# Fitting a helical minibinder to a mixed polar and nonpolar surface

A binder that covers a patchwork of greasy and charged groups must bury the former while leaving the latter either paired or wet. This was the problem posed by a peptidoglycan DD-metalloendopeptidase family protein from Sulfurimonas sp., whose site spread across strands and adjoining loops.

The target, possibly one domain of the protein: AFANKKEIIEEENLPNVKRHASSYQAIKTKKYKGPKTIAPLDSYTISKKYGTYTDPIYGIKIFNESISLKSKKPNAKVKTVFNGKVIYADKTAVLDNIVIVEHKGGLHTIYANLSQISPNIKKGKKIKKGYSIGRVNEELIFEVTQKSYHINPIRLFK

The starting design, with 66 residues and two helices at the interface: MKSKEEKKYEAIVDFFQREAEELKELYENVDEDLSPEERRLIRREIKRKMLRLVRIFIRLLRRLER

This is the structural model for those sequences.
Amino acid sequence: AFANKKEIIEEENLPNVKRHASSYQAIKTKKYKGPKTIAPLDSYTISKKYGTYTDPIYGIKIFNESISLKSKKPNAKVKTVFNGKVIYADKTAVLDNIVIVEHKGGLHTIYANLSQISPNIKKGKKIKKGYSIGRVNEELIFEVTQKSYHINPIRLFK
Amino acid sequence: MKSKEEKKYEAIVDFFQREAEELKELYENVDEDLSPEERRLIRREIKRKMLRLVRIFIRLLRRLER
Repeated sequence: AFANKKEIIEEENLPNVKRHASSYQAIKTKKYKGPKTIAPLDSYTISKKYGTYTDPIYGIKIFNESISLKSKKPNAKVKTVFNGKVIYADKTAVLDNIVIVEHKGGLHTIYANLSQISPNIKKGKKIKKGYSIGRVNEELIFEVTQKSYHINPIRLFK
Repeated sequence: MKSKEEKKYEAIVDFFQREAEELKELYENVDEDLSPEERRLIRREIKRKMLRLVRIFIRLLRRLER
């Protein structure tokens, strides 16, 4: 649960922000029906799958909104999977470097756990499918949303 | 020198970064007396919360453009 301090500033201007990051369970998903595309890594295995799993320690059911792609090559190039515009690119706590790309149809892709972001990748940059946006040491965290819905990212790949 | 819209963007980024820092504290302070498997699970959960925060951030940025 997030601290109450944020409520004083954000509620007046951003009414839906408070409490969204709590342990609340309401997750909206949809099936992807658009064109297929490339994966963000050239060579990989799926190390963490999208969807519900039961954790092996506490027996709690957890919904995973992303996938993790374990690269078969060290320091692997990460590519944007559709034409788009970078809306955020920076280092964050916990997720290391992230890049967020906005695509047509309200589609967003999130590339997290990047060891580095490519030099030209900044907010506002328009990029084409396959453009290198950064690198990962071992594992890429990849999430896809369309508007307010989560999409199973594996459905994007050919 | 900064427009009203740029100031709103910076406020949203500041909010996002402050929330992310709280998750960092949790991530870095996971109890070392727990088993390695328990620590990995807790850290995985913290990463999932961070991704949900990123989704909120995206929604805030889109509302700014409207």

Structures and effects on binding were all computed, not measured. In each round, substitutions were made in the best design so far, called the parent, and compared with it.

## Round 1: E38R

In the binder's second helix, E38 lay against the target's loop residues I57 and Y58 and hydrogen-bonded to the tyrosine. Changing it to arginine was predicted to weaken binding greatly, and the parent was kept. R38 only grazed Y58, the binder shifted, and its L41 and V54 lost contact with target D55 and I100, respectively. The longer, oppositely charged side chain probably fitted this loop poorly.

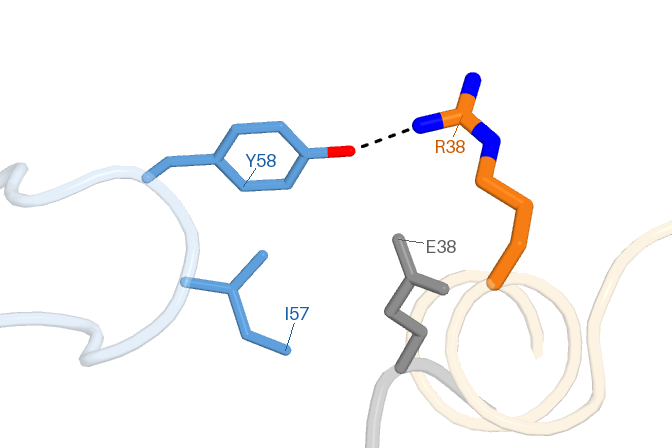
E38R is shown near target I57 and Y58, with the old side chain gray, the new one orange and target residues blue. Each close-up shows one of several predicted models, with close polar atoms joined by dashes; the text goes by what most predictions agree on, which may be fewer bonds.

## Round 2: E19S and E38R

The same substitution beside target I57 and Y58 was paired with E19S, at a first-helix position with no lasting target contact. This variant was a much poorer predicted binder and was dropped. S19 found no partner. R38 rested against Y58 without the hydrogen bond, while the binder moved and its K47 left target V94. The arginine, harmful alone, was the likelier cause.

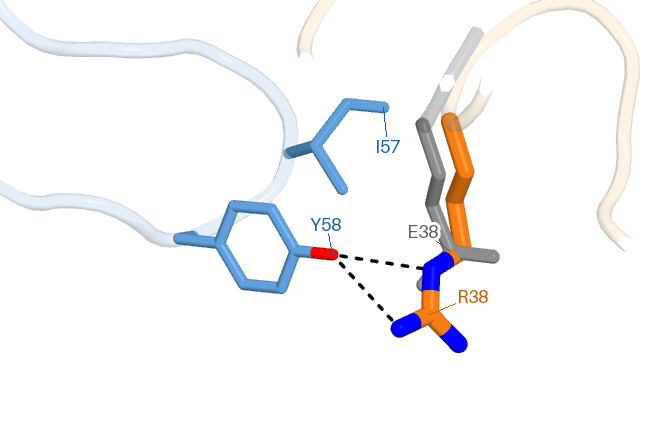
E38R is shown beside target I57 and Y58.

## Round 3: I56W and R63F

Two second-helix residues became aromatic: I56, which brushed target V17, and R63, which had no regular partner. The pair was predicted to weaken binding severely and was discarded. No reliable placement of the binder emerged, so contacts could not explain the loss or assign it to either substitution.

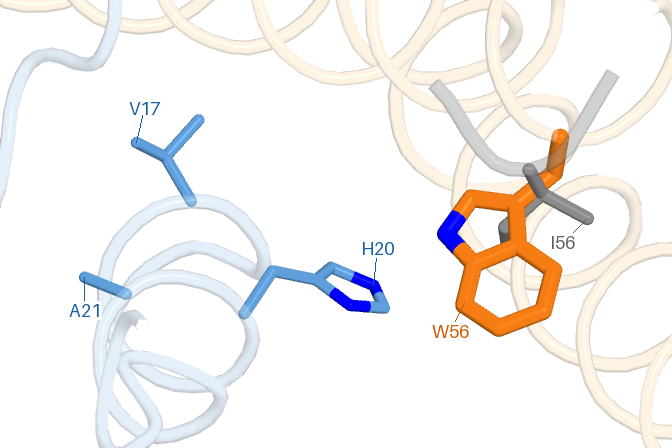
I56W is shown with target V17, H20 and A21.

## Round 4: E38R, R44S and V54W

Alongside E38R at the target's I57–Y58 loop came two more second-helix substitutions. R44 had lain against target K48 and Y53, and V54 against target I100 and I110. Predicted binding was far weaker, so the parent stood.

R38 had no stable contact, S44 hydrogen-bonded to target K48, and W54 met target Y88, T92 and I98 instead of the valine's partners. The binder shifted, and its F16, L41 and I46 lost contacts. Tryptophan may have been too bulky for the valine's place, although E38R could have accounted for the loss by itself.

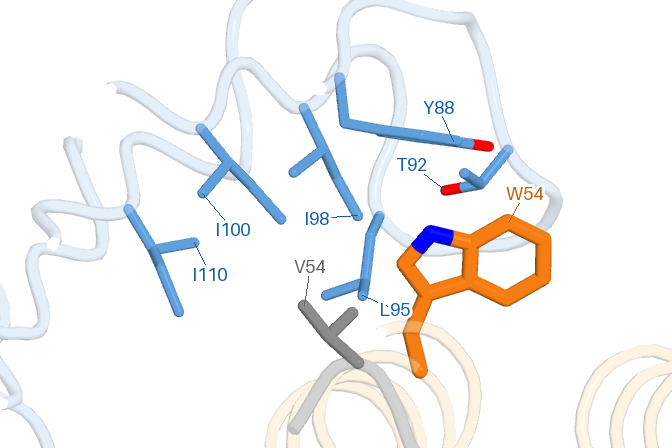
V54W is shown among target Y88, T92, L95, I98, I100 and I110.

## Round 5: E19D, L23I and E38A

In the first helix, E19 had no consistent partner and L23 touched target F2. Both were altered conservatively, while alanine removed the carboxylate of E38 beside target I57 and Y58. The result was a far poorer predicted binder and was set aside. Its position on the target was uncertain. Lost loop contacts were a plausible cause, but the substitutions could not be separated.

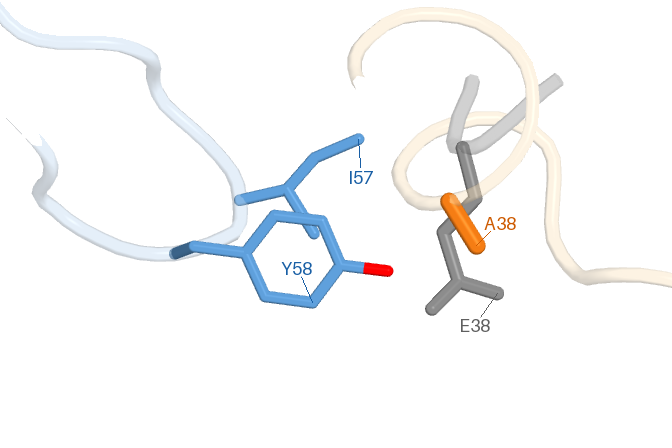
E38A is shown near target I57 and Y58, with the variant laid onto the parent's pose.

## Round 6: F15L and A20M

Both substitutions fell in the first helix, where F15 made no sustained target contact and A20 just reached target A93. Together they were predicted to weaken binding sharply, and neither was kept. The complex could not be modelled with confidence. Methionine might have crowded a space suited to alanine, though no contacts were available to support this.

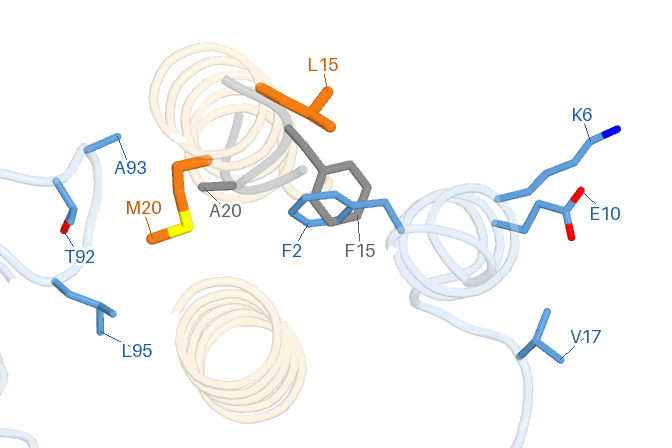
F15L and A20M are shown with target F2, K6, E10, V17, T92, A93 and L95.

## Round 7: I58L

The binder's I58, in the second helix, sat against I100, H108 and I110 on the target's strands. Exchanging it for its isomer, leucine, gave a much poorer predicted binder, and isoleucine stayed.

L58 touched the same residues. Elsewhere, binder R48 lost its hydrogen bond to the backbone of target F63, and binder R62 gained one to target S148. These changes did not clearly explain so large a loss. Moving the side chain's branch point may have spoiled a close fit.

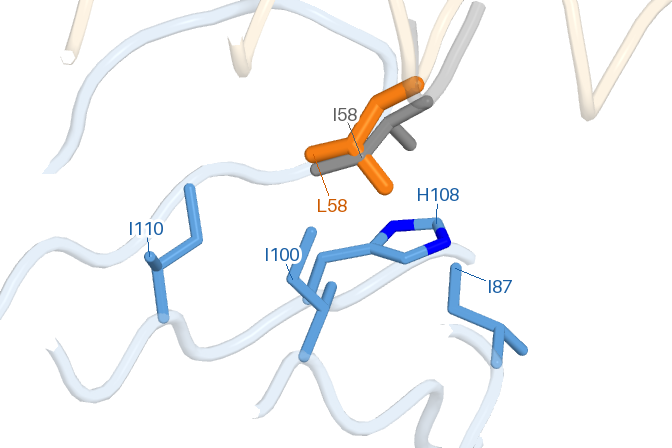
I58L is shown with target I87, I100, H108 and I110.

## Round 8: R62V

Near the end of the second helix, R62 formed a salt bridge with target E102 and leaned on target H108. Valine in its place was predicted to strengthen binding, and this variant became the parent.

V62 made only glancing contact with those residues. However, binder V13 now met target Y88 and binder L61 met target I87, although E38 no longer nestled against target Y58. The smaller side chain may have let the helices settle onto the nonpolar strand surface. Exposed salt bridges often yield little, since both charges give up water to form them.

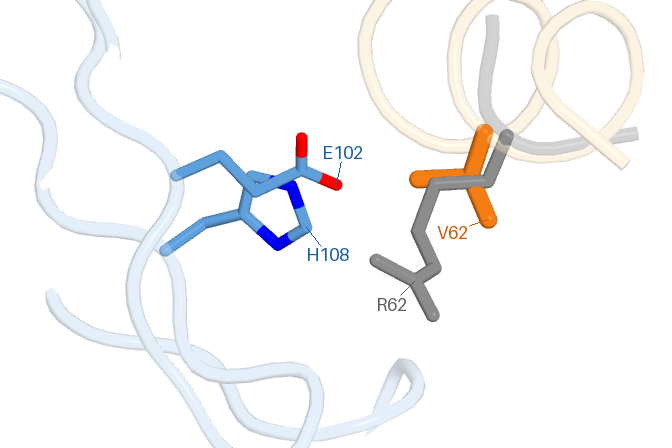
R62V is shown beside target E102 and H108.

## Round 9: E21Q, F57L and E65Q

E21, in the first helix, had no steady partner. In the second, F57 contacted target Y88 and I100, and the binder's E65 paired with target K85 while lying near the like charge of target E102. The triple substitution made a better predicted binder and was carried forward.

Q21 remained unengaged, L57 kept only the Y88 contact, and Q65 hydrogen-bonded to E102. Turning a repulsion between carboxylates into an amide hydrogen bond was a reasonable explanation, though no substitution was tested alone.

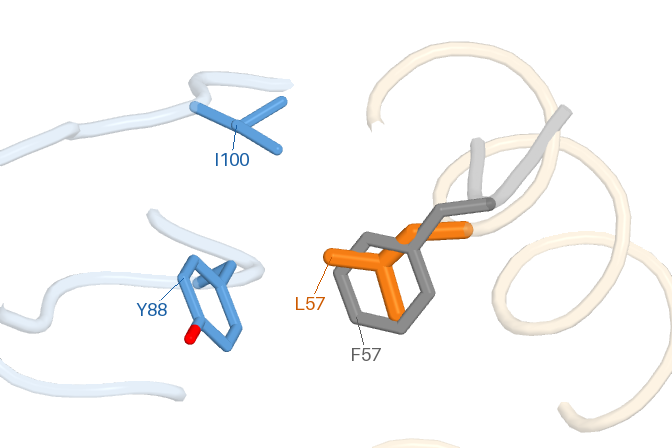
F57L is shown with target Y88 and I100.

## Round 10: Y9L

Early in the first helix, Y9 rested against the target's loop residue K123. Leucine here was predicted to weaken binding substantially and was rejected. L9 held no target contact, and the binder moved: its V13 and F16 left target Y88, and F16 also left T92. Its R44 came close to the like charge of target K48. The longer aromatic side chain had probably helped keep the first helix in position.

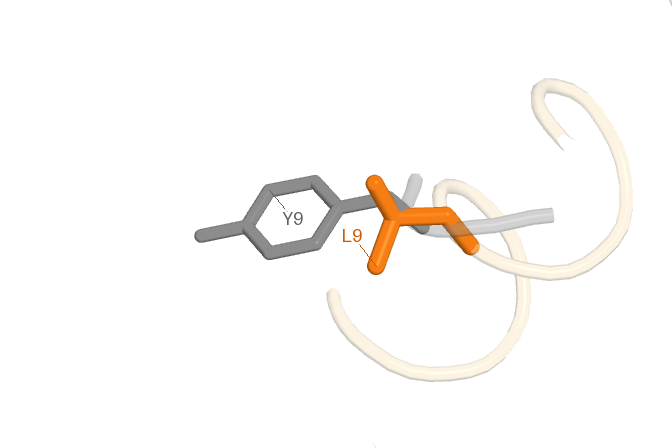
Y9L is shown with the old binder laid onto the new pose and no target residue near enough to draw.

## Round 11: A20L, K49D and R52E

A20, in light contact with target A93, was enlarged. Two second-helix charges were also reversed: K49 had formed a salt bridge with target E12, and R52 with target E65. Predicted binding fell steeply, leaving the parent in place. No dependable pose was found. Crowding at position 20 or repulsion from the target's glutamates could have contributed, but neither was isolated.

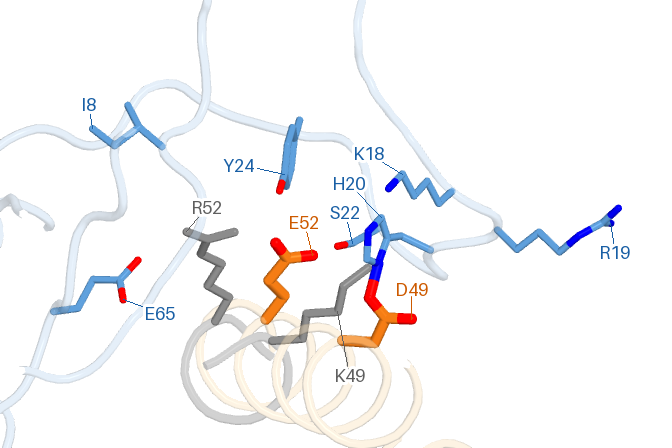
K49D and R52E are shown with target I8, K18, R19, H20, S22, Y24 and E65.

## Round 12: I42V

I42, in the second helix, touched target K5, and valine shortened it by a carbon. Predicted binding was essentially unchanged, and the parent was retained. V42 had no persistent contact and the binder shifted, which suggested that the contact with K5 had contributed little.

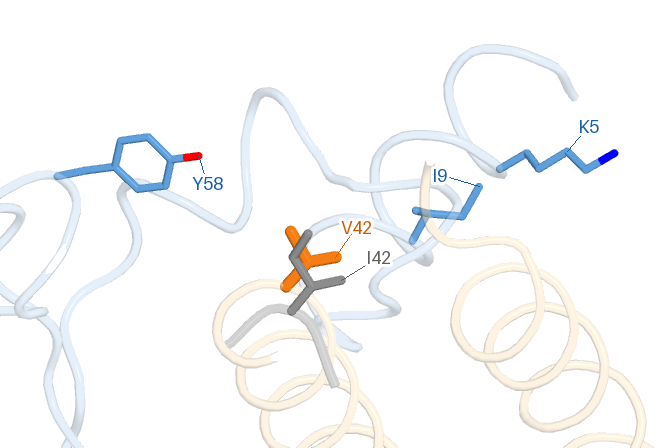
I42V is shown near target K5, I9 and Y58.

## Round 13: R48L and L57F

In the second helix, R48 lay along target I62, and L57, which touched target Y88, was returned to phenylalanine. The combination was a far poorer predicted binder and went no further. L48 contacted target N64 instead of I62, while F57 regained target I100. Because earlier parents had accommodated F57, losing arginine's reach and polar tip was the more likely cause, though it was not tested separately.

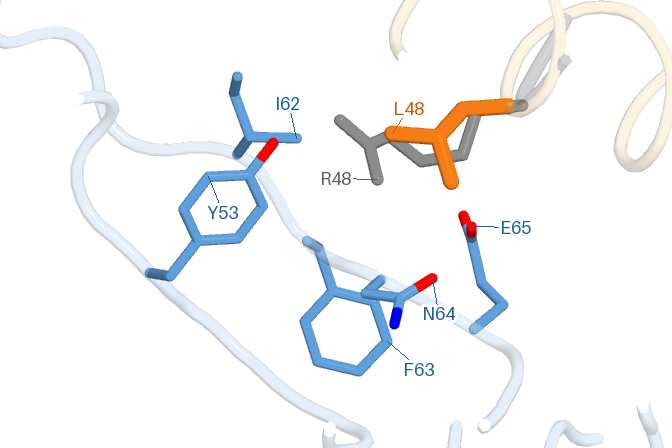
R48L is shown with target Y53, I62, F63, N64 and E65.

## Round 14: L61F

L61, late in the second helix, contacted target I87. Phenylalanine left predicted binding about the same and was not adopted. F61 reached both I87 and Y88, binder Y9 gained a hydrogen bond to the I87 backbone, and binder R52 met target Y24. The site apparently had room for a ring, but the added contacts brought no clear benefit.

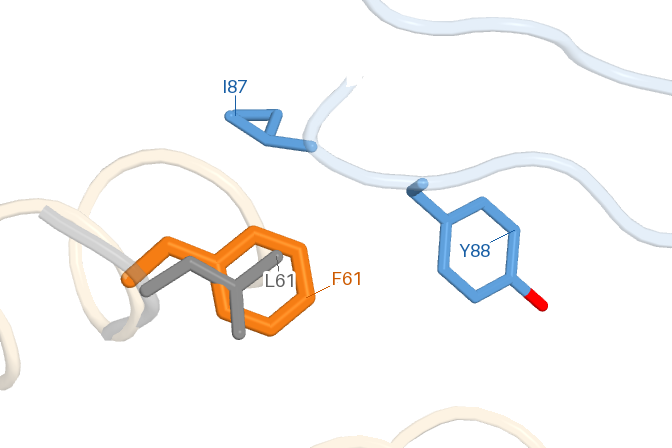
L61F is shown beside target I87 and Y88.

## Round 15: A20F, Y27N and L61W

In the first helix, A20 skimmed target A93 and Y27 lay against target V94; in the second, L61 met target I87. Replacing all three was predicted to weaken binding drastically, and the parent stayed. The binder could not be placed reliably. Every enlargement of A20 had accompanied such a result, hinting at limited room, but always in company with other substitutions.

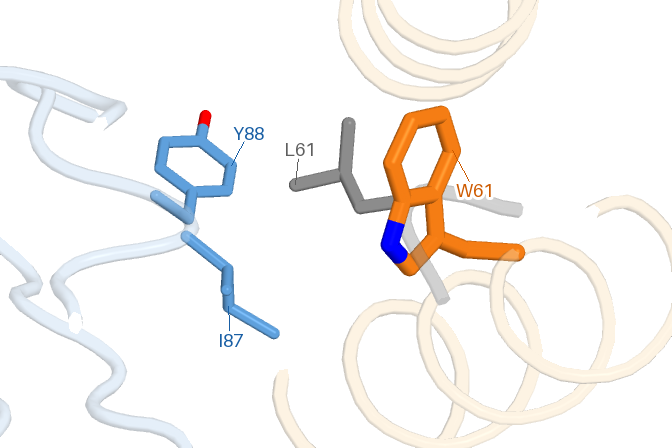
L61W is shown beside target I87 and Y88.

## Round 16: E19K and R52E

Two charges were reversed, at E19, which had no settled target contact, and at R52, which formed a salt bridge with target E65. This variant was a better predicted binder and replaced the parent.

Neither new residue engaged the target steadily, and binder R55 lost its hydrogen bond to target H150, so the contacts at the substituted positions did not explain the gain. Binder R48 and R55 both paired with target E65 in this model, perhaps making R52 dispensable. R52E alone was therefore unlikely to explain round 11.

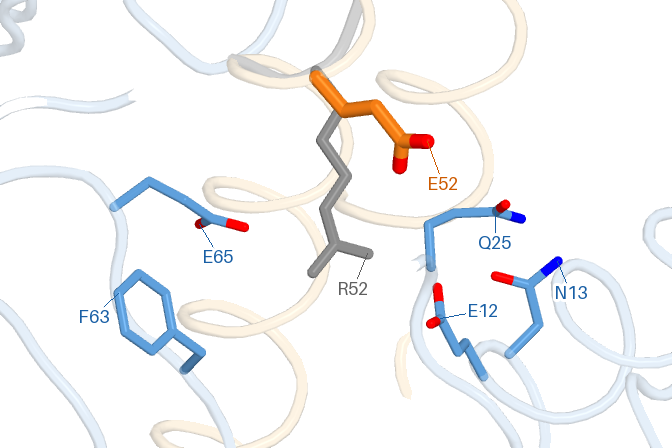
R52E is shown with target E12, N13, Q25, F63 and E65.

## What the target asked of a binder

The best design came from round 16: MKSKEEKKYEAIVDFFQRKAQELKELYENVDEDLSPEERRLIRREIKRKMLELVRILIRLLVRLQR

It carried E19K, E21Q, R52E, F57L, R62V and E65Q. It was a far better predicted binder than the start, with a confidently modelled interface.

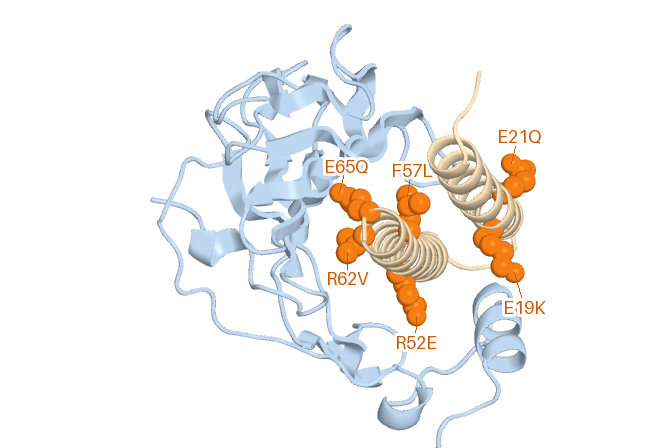
The final complex is shown with the target pale blue, the binder pale orange and side chains that differ from the start as orange spheres.

The predictions favored a closely fitted nonpolar center. Binder V54 and I58 covered target I100 and I110, and even leucine was a poor stand-in at 58. Binder I46, M50 and L51 met the loop around target V94 and L95, while V13, F16 and L57 gathered at target Y88, although most of these were never varied. Position 61 accepted leucine or phenylalanine against target I87.

At the edges, the predictions favored tyrosine at binder position 9 beside target K123, glutamate at 38 beside the target's I57 loop, and small valine at 62. With less certainty, they favored arginine at 48 near target I62 and E65, and a neutral amide at 65 facing target E102. They argued against arginine at 38 and leucine at 9 or 58 and, more tentatively, against added bulk at 20 or 54. Fit appeared to matter more than any single salt bridge, since every improving round gave one up.